The target is a tRNA nuclease CdiA C-terminal domain-containing protein from Veillonellaceae, possibly a single domain of it: MENGKTFSRSVKDITDKYTNKNKPSTGKLVYDKDYDVNKNVEEVEIAKWIHENIGGNIKLLTAVNEQNKKTADYLWNGKLWDLKSITTEKSADSSIRKGVKQIADNPGGIILLFNGEKLDINLLKDKIIYRIRRSMSSGMEVLVLHDMKIVLSLRYGEI

The starting binder is a minibinder of 84 residues: MKKFLEELGNKAALDFVLDVLEKQGVKVEIKTRKDFVETIAKYMPEEDLAEFKENVELLRNNPEKQKFMKELLEEVEKIRKENQ

Modelled complex:
Amino acid sequence: MENGKTFSRSVKDITDKYTNKNKPSTGKLVYDKDYDVNKNVEEVEIAKWIHENIGGNIKLLTAVNEQNKKTADYLWNGKLWDLKSITTEKSADSSIRKGVKQIADNPGGIILLFNGEKLDINLLKDKIIYRIRRSMSSGMEVLVLHDMKIVLSLRYGEI
Amino acid sequence: MKKFLEELGNKAALDFVLDVLEKQGVKVEIKTRKDFVETIAKYMPEEDLAEFKENVELLRNNPEKQKFMKELLEEVEKIRKENQ
Repeated sequence: MENGKTFSRSVKDITDKYTNKNKPSTGKLVYDKDYDVNKNVEEVEIAKWIHENIGGNIKLLTAVNEQNKKTADYLWNGKLWDLKSITTEKSADSSIRKGVKQIADNPGGIILLFNGEKLDINLLKDKIIYRIRRSMSSGMEVLVLHDMKIVLSLRYGEI
Repeated sequence: MKKFLEELGNKAALDFVLDVLEKQGVKVEIKTRKDFVETIAKYMPEEDLAEFKENVELLRNNPEKQKFMKELLEEVEKIRKENQ
């Protein structure tokens, strides 16, 4: 049994940071130079949703033309964020691990878009907690969207 | 422990090691840098150590912390080679 150690050591539930609002915050949605909206339809859709429903300054980032270097999808409020779409809770582990590499230069977080029909929120939470505790990316967040609603947000940080 | 956390500069690295030990059922007190290094060298499986190293390389946005962790990993490798 690791329940007490897991939830208390390094991970905070910060869902209400994103859902406990009386009105959306302000901010700008901008596109990086040469951004290709037709190649990044899902990323654009989610950026617009975040801007409208959460707010803040969000820039959609054009892929850097550097060999073998993957870029994050967004600069959101001054930090790098990446969008990962998954259909099963188990896929969260590998998707977050990949996203951590993409945001490493200035870690903000990962937006995890759950597209499965039925979400087991407790299983997903366990998979996220496992992965972000191993990331060494202190302060990073995972924001989970399901049916265009915020269903979970976790922050890895100092307890 | 407070002094060690200040020296380590990366509470997440400690979390990683503690998670690995917990899953193996290993009970070890880590109070110093020496404890931390020796624990990794003795107990961390090669697969977890590889992931740990990968994550240290990803600390590009904090080069002082990255350098500290790389030096720590050099000590780990020295101990592991001496124990072969």

The site is rich in positive charge, with target R97, K101, R131, R133 and R134 on helices, M136 and D105 in loops, and Y156 on a strand. The binder faces it mainly with helices 2 and 4. All structures and binding outcomes here come from computation, not from experiment.

Trial 1. What does A13→L do in the binder's helix 2?

Prediction: Affinity stays about level. Leucine rests against target M136 as alanine does, so the extra bulk finds no new partner. The starting design remains the running best.

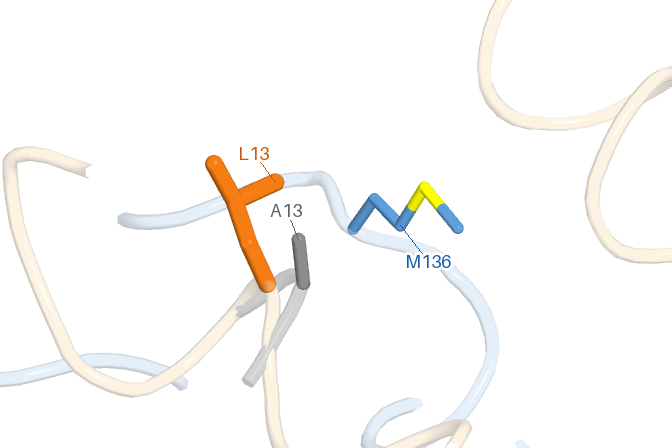
A13→L beside target M136, with the old side chain gray, the new one orange and target residues blue. Here and below, any dashes link polar atoms that lie close in one sampled model; the text counts only contacts that most of the models share.

Trial 2. What follows from K11→V, in the binder loop just before helix 2?

Prediction: The modelled interaction gets stronger, and V11 is carried forward. Lysine only grazes target E158, and valine only grazes target R9 and M136. Binder D15 gains contact with target R133, while binder A13 and F16 lose theirs with M136. Shedding a positive charge near a basic surface may help, but the contacts offer no clear explanation.

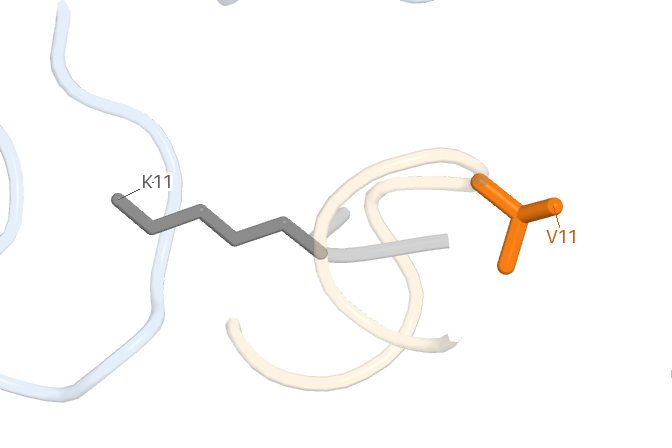
K11→V, with the old binder laid onto the new pose and no target residue near enough to draw.

Trial 3. How does the binder respond to A12→V/N55→Q, in helices 2 and 4?

Prediction: Affinity is essentially unchanged, so neither mutation is kept. Valine adds target R9 to alanine's contacts with M136 and Y156. Glutamine hydrogen-bonds to the target backbone at M136, where asparagine uses R134. Binder E51 gains a salt bridge to target R97 and binder D15 loses one to R133, so the changes may cancel.

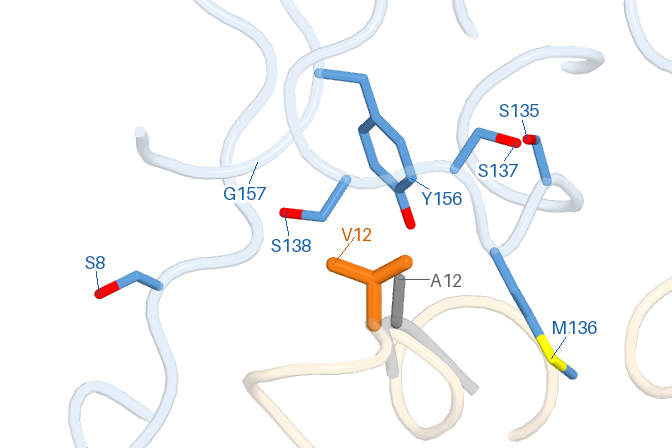
A12→V among target residues including M136, S138 and Y156.

Trial 4. What is the effect of L59→I, in the binder loop after helix 4?

Prediction: The modelled interaction holds steady. These similar hydrophobic side chains both just brush target M136, and L59 stays.

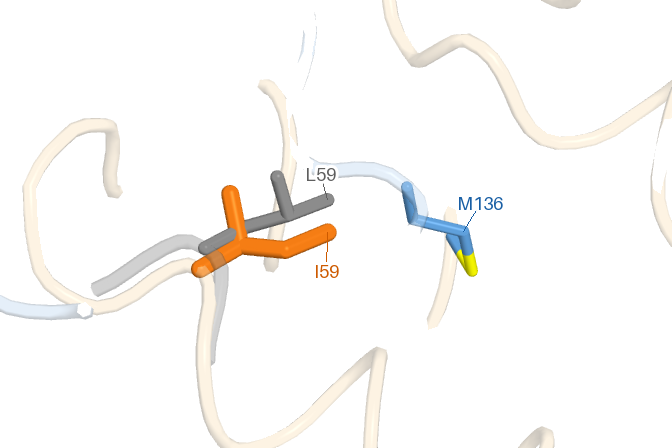
L59→I near target M136.

Trial 5. What happens with F16→L/L58→E, in binder helices 2 and 4?

Prediction: The pair is expected to reduce affinity sharply and is dropped. In the running best, F16 lies against target R134, and L58 against target K101 and A104. The mutant cannot be placed reliably on the target, so its contacts are unknown and neither mutation can be singled out.

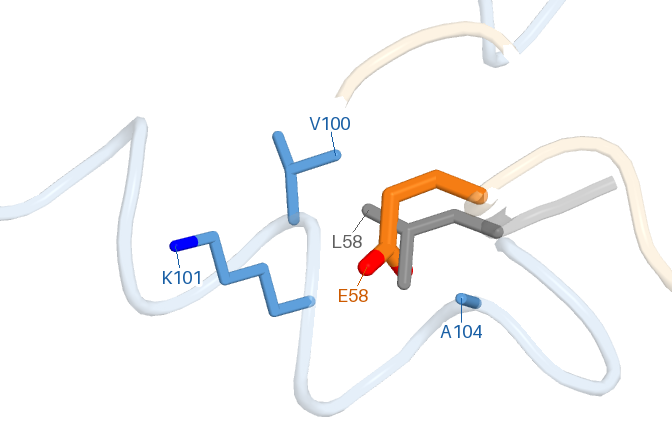
L58→E with target V100, K101 and A104.

Trial 6. How does L14→R fare in binder helix 2?

Prediction: Affinity hardly moves, and L14 stays. Leucine touches target F7, whereas arginine finds no lasting partner, and binder L5 also leaves F7. These hydrophobic contacts appear dispensable.

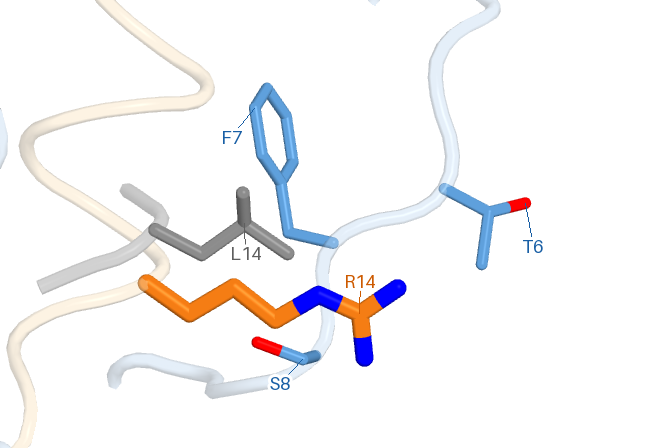
L14→R near target T6, F7 and S8.

Trial 7. What comes of D15→Y, also in helix 2?

Prediction: The modelled interaction gets weaker, so D15 stays. Aspartate forms a salt bridge with target R133 and hydrogen bonds to target Y156 and the R9 backbone. Tyrosine merely leans on target F7 and R9, and the binder shifts. A bulky neutral ring probably cannot replace a compact carboxylate that ties these parts of the target together.

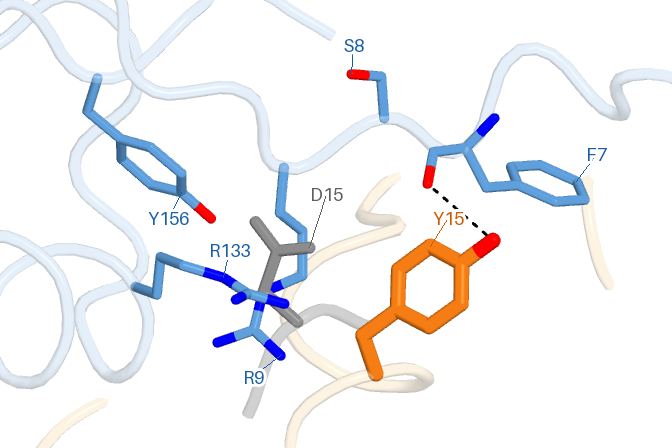
D15→Y with target F7, S8, R9, R133 and Y156.

Trial 8. What does the binder make of E54→F/M69→R, in helices 4 and 5?

Prediction: Affinity falls steeply, and both mutations are discarded. Glutamate pairs with target R97 and K101, while phenylalanine keeps only an uncharged contact with K101. Methionine touches target M136, but arginine has no stable partner. The binder moves, and its R60 loses a salt bridge to target D105. Lost charge pairing and lost hydrophobic contact are both plausible causes.

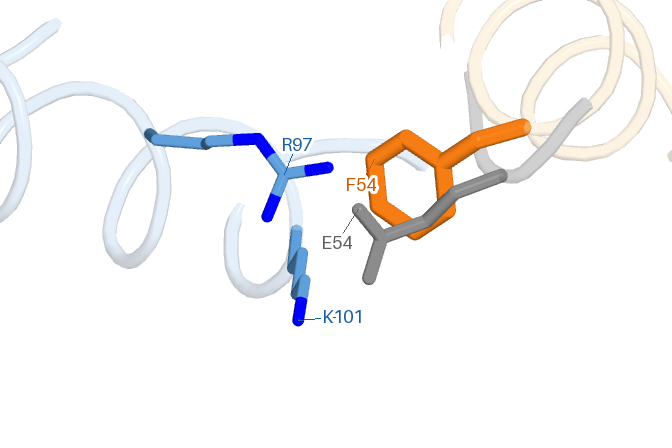
E54→F beside target R97 and K101.

Trial 9. What does A12→D do in binder helix 2?

Prediction: This mutation is expected to enhance affinity, and it joins V11 in the running best. Aspartate keeps alanine's contacts with target M136 and Y156, and adds a salt bridge to R9 and hydrogen bonds to the side chain and backbone of S138. Valine here gave no predicted gain in its paired trial, which suggests that polar groups matter more than added bulk.

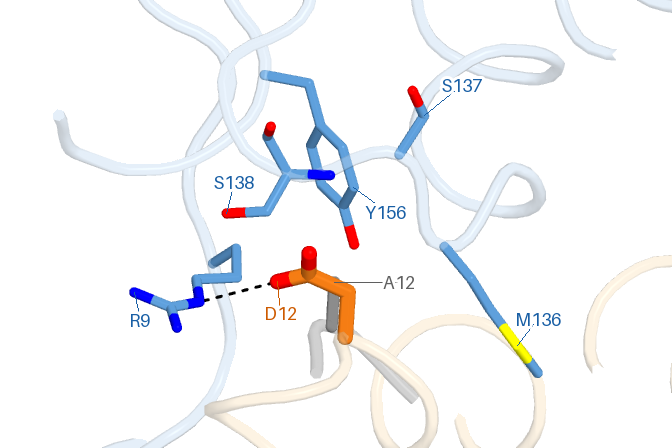
A12→D among target R9, M136, S137, S138 and Y156.

Trial 10. How does the binder fare with F16→L alone?

Prediction: The modelled interaction gets much weaker, so F16 stays. Leucine still meets target R134 and also reaches M136, while binder K2 and E6 lose touch with target F7. An aromatic face can lie against arginine in a way that leucine cannot, which may explain the loss. This mutation could also account for trial 5, leaving the effect of L58→E unknown.

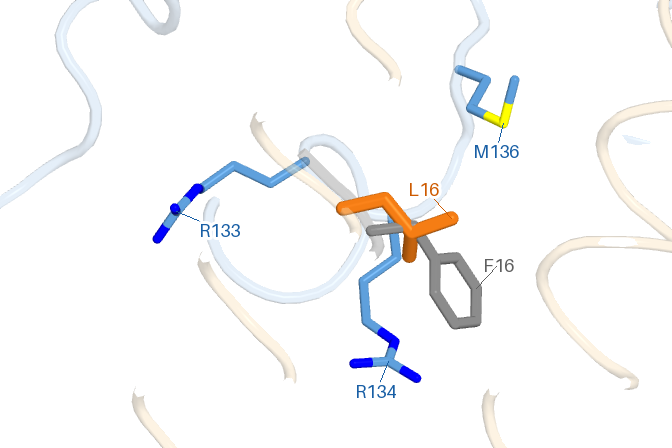
F16→L with target R133, R134 and M136.

Trial 11. What results from D19→Y/L58→Q, in binder helices 2 and 4?

Prediction: Affinity falls a long way, and the pair is set aside. Tyrosine trades aspartate's salt bridge to target R134 for neutral contacts with Y130, R133 and R134. Glutamine keeps leucine's contact with target K101 but not A104. Removing an acid from among arginines is a likely cost, although this trial cannot separate the mutations.

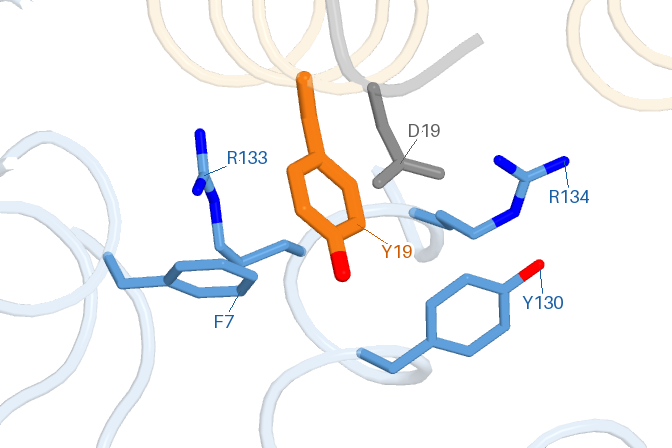
D19→Y with target F7, Y130, R133 and R134.

Trial 12. What about V11→Y/D48→F, in the loop before helix 2 and in helix 4?

Prediction: A large loss of affinity is expected, so neither is retained. Tyrosine, like valine, only skims target M136. Phenylalanine sits against target R134 but cannot form aspartate's salt bridge, and binder D15 loses a contact with target R133. The clearer chemical change is at binder position 48, though either mutation may contribute.

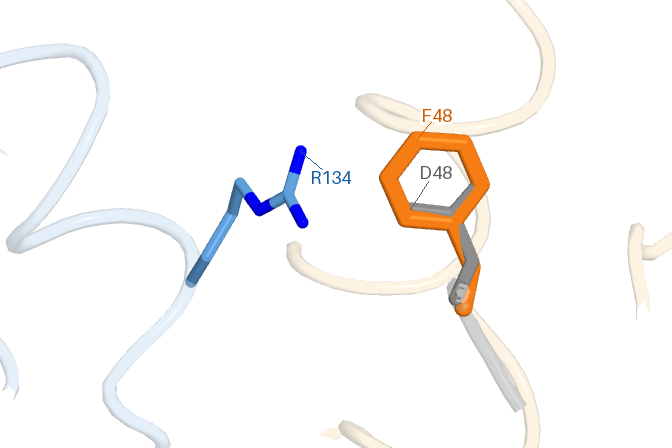
D48→F beside target R134.

Trial 13. What does D48→S do on its own?

Prediction: The modelled interaction gets weaker, and D48 stays. Serine scarcely reaches target R134, so the salt bridge disappears, and binder D12 exchanges a hydrogen bond to target S138 for one to Y156. Small and large neutral replacements both accompany predicted losses, pointing to the negative charge as what matters here.

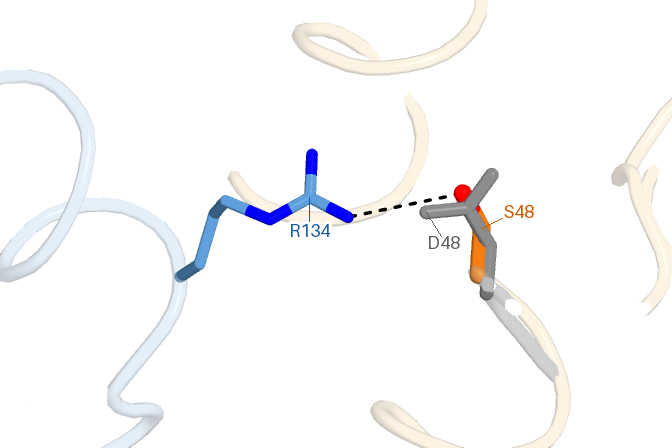
D48→S near target R134.

Trial 14. How does E6→R play out in binder helix 1?

Prediction: Affinity falls, so E6 is retained. Glutamate touches target F7, but arginine settles on nothing. Binder G9 and D12 also lose contacts with target R9, while binder D15 gains a hydrogen bond to target S10. The charge reversal may unsettle this edge of the interface, though that is uncertain.

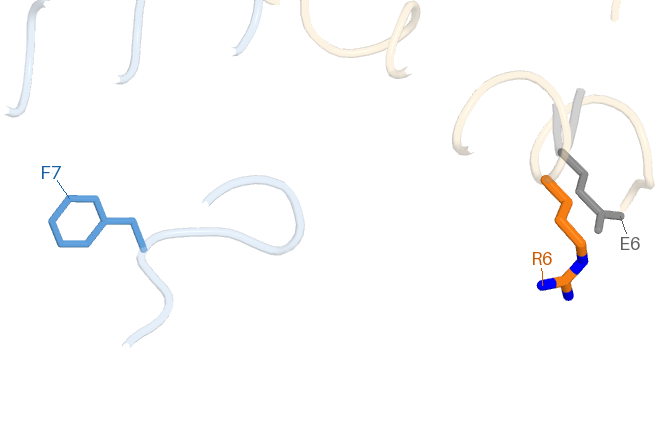
E6→R near target F7.

Trial 15. What follows from E22→K in binder helix 2?

Prediction: Affinity rises, and K22 enters the running best. Glutamate pairs with target R9 in the starting design, but by now only grazes target M1, and lysine has no consistent partner. Binder D19 switches its salt bridge from target R134 to R133. The benefit may be indirect, as the contacts do not really explain it.

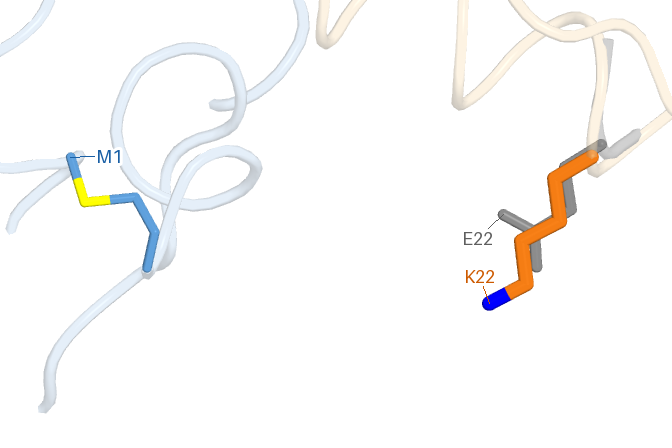
E22→K near target M1.

Trial 16. What is the effect of L8→K in binder helix 1?

Prediction: The modelled interaction is about as strong as before, and L8 stays. Neither side chain holds a contact with the target. Binder D12 loses its salt bridge to target R9, and binder E6 and G9 lose their contacts with target F7 and R9, which suggests that none of these is essential.

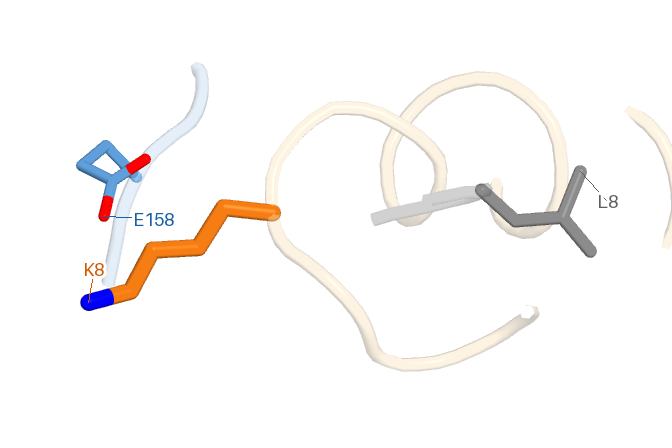
L8→K near target E158, with the old binder laid onto the new pose.

Trial 17. What happens with N55→S/L58→N, both in binder helix 4?

Prediction: The pair is expected to enhance affinity, and both are kept. Serine preserves asparagine's hydrogen bond to the target R134 backbone and its contact with M136. N58 retains leucine's contact with target K101 but leaves A104. Binder A13 and L59 now rest on target M136, while binder E54 gains contact with target R97 and loses its salt bridge to K101. Smaller side chains may let the binder settle around M136, but neither mutation can claim the credit alone.

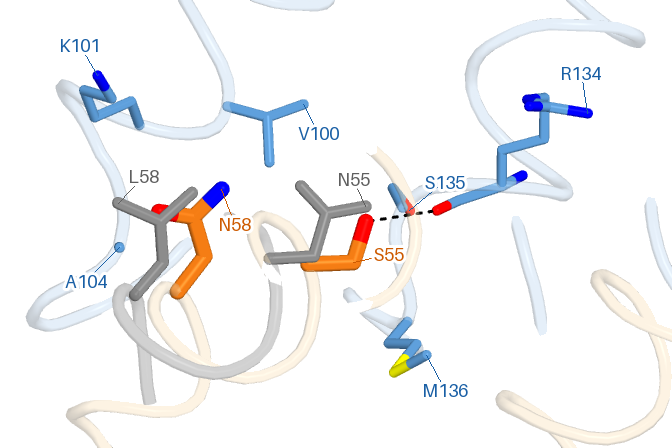
N55→S/L58→N with target V100, K101, A104, R134, S135 and M136.

The best design overall carries K11→V/A12→D/E22→K/N55→S/L58→N. Its predicted affinity is far above that of the starting binder, and its interface is modelled with confidence.

Its sequence is: MKKFLEELGNVDALDFVLDVLKKQGVKVEIKTRKDFVETIAKYMPEEDLAEFKESVENLRNNPEKQKFMKELLEEVEKIRKENQ

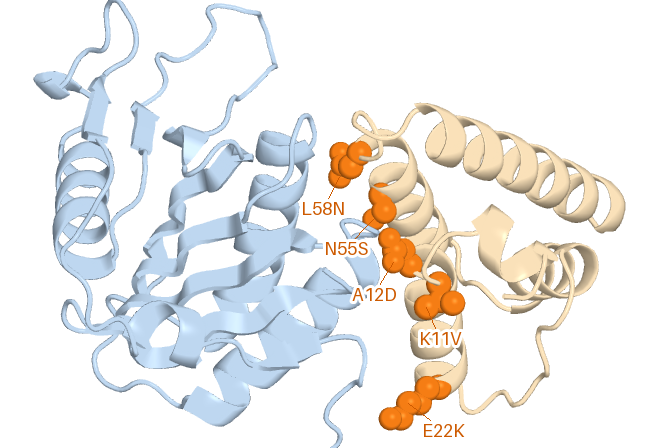
The whole final complex, with the target pale blue, the binder pale orange and side chains that differ from the start as orange spheres.

For this target, the predictions favor acidic side chains facing the arginines. Binder D15 and D19 pair with target R133, D48 with R134, E51 with R97, R131 and R134, and E54 with R97. Single mutations support the need for D15 and D48, while D19 and E54 are changed only in pairs and E51 is untested. Aspartate is also favored at binder position 12, beside target S138 and Y156, and an aromatic ring at 16, against target R134.

Target M136 is surrounded by binder A13, F52, S55, V56 and L59, a mostly hydrophobic group where extra bulk at 13 brings no predicted gain. The predictions favor small polar residues at binder positions 55 and 58 together, and the model pairs binder R60 with target D105. At the margins, binder V11 and K22 are favored for less clear reasons.

The changes to avoid, on these predictions, are replacing the interface acids with neutral or aromatic residues, swapping binder F16 for leucine, and putting arginine at binder position 6.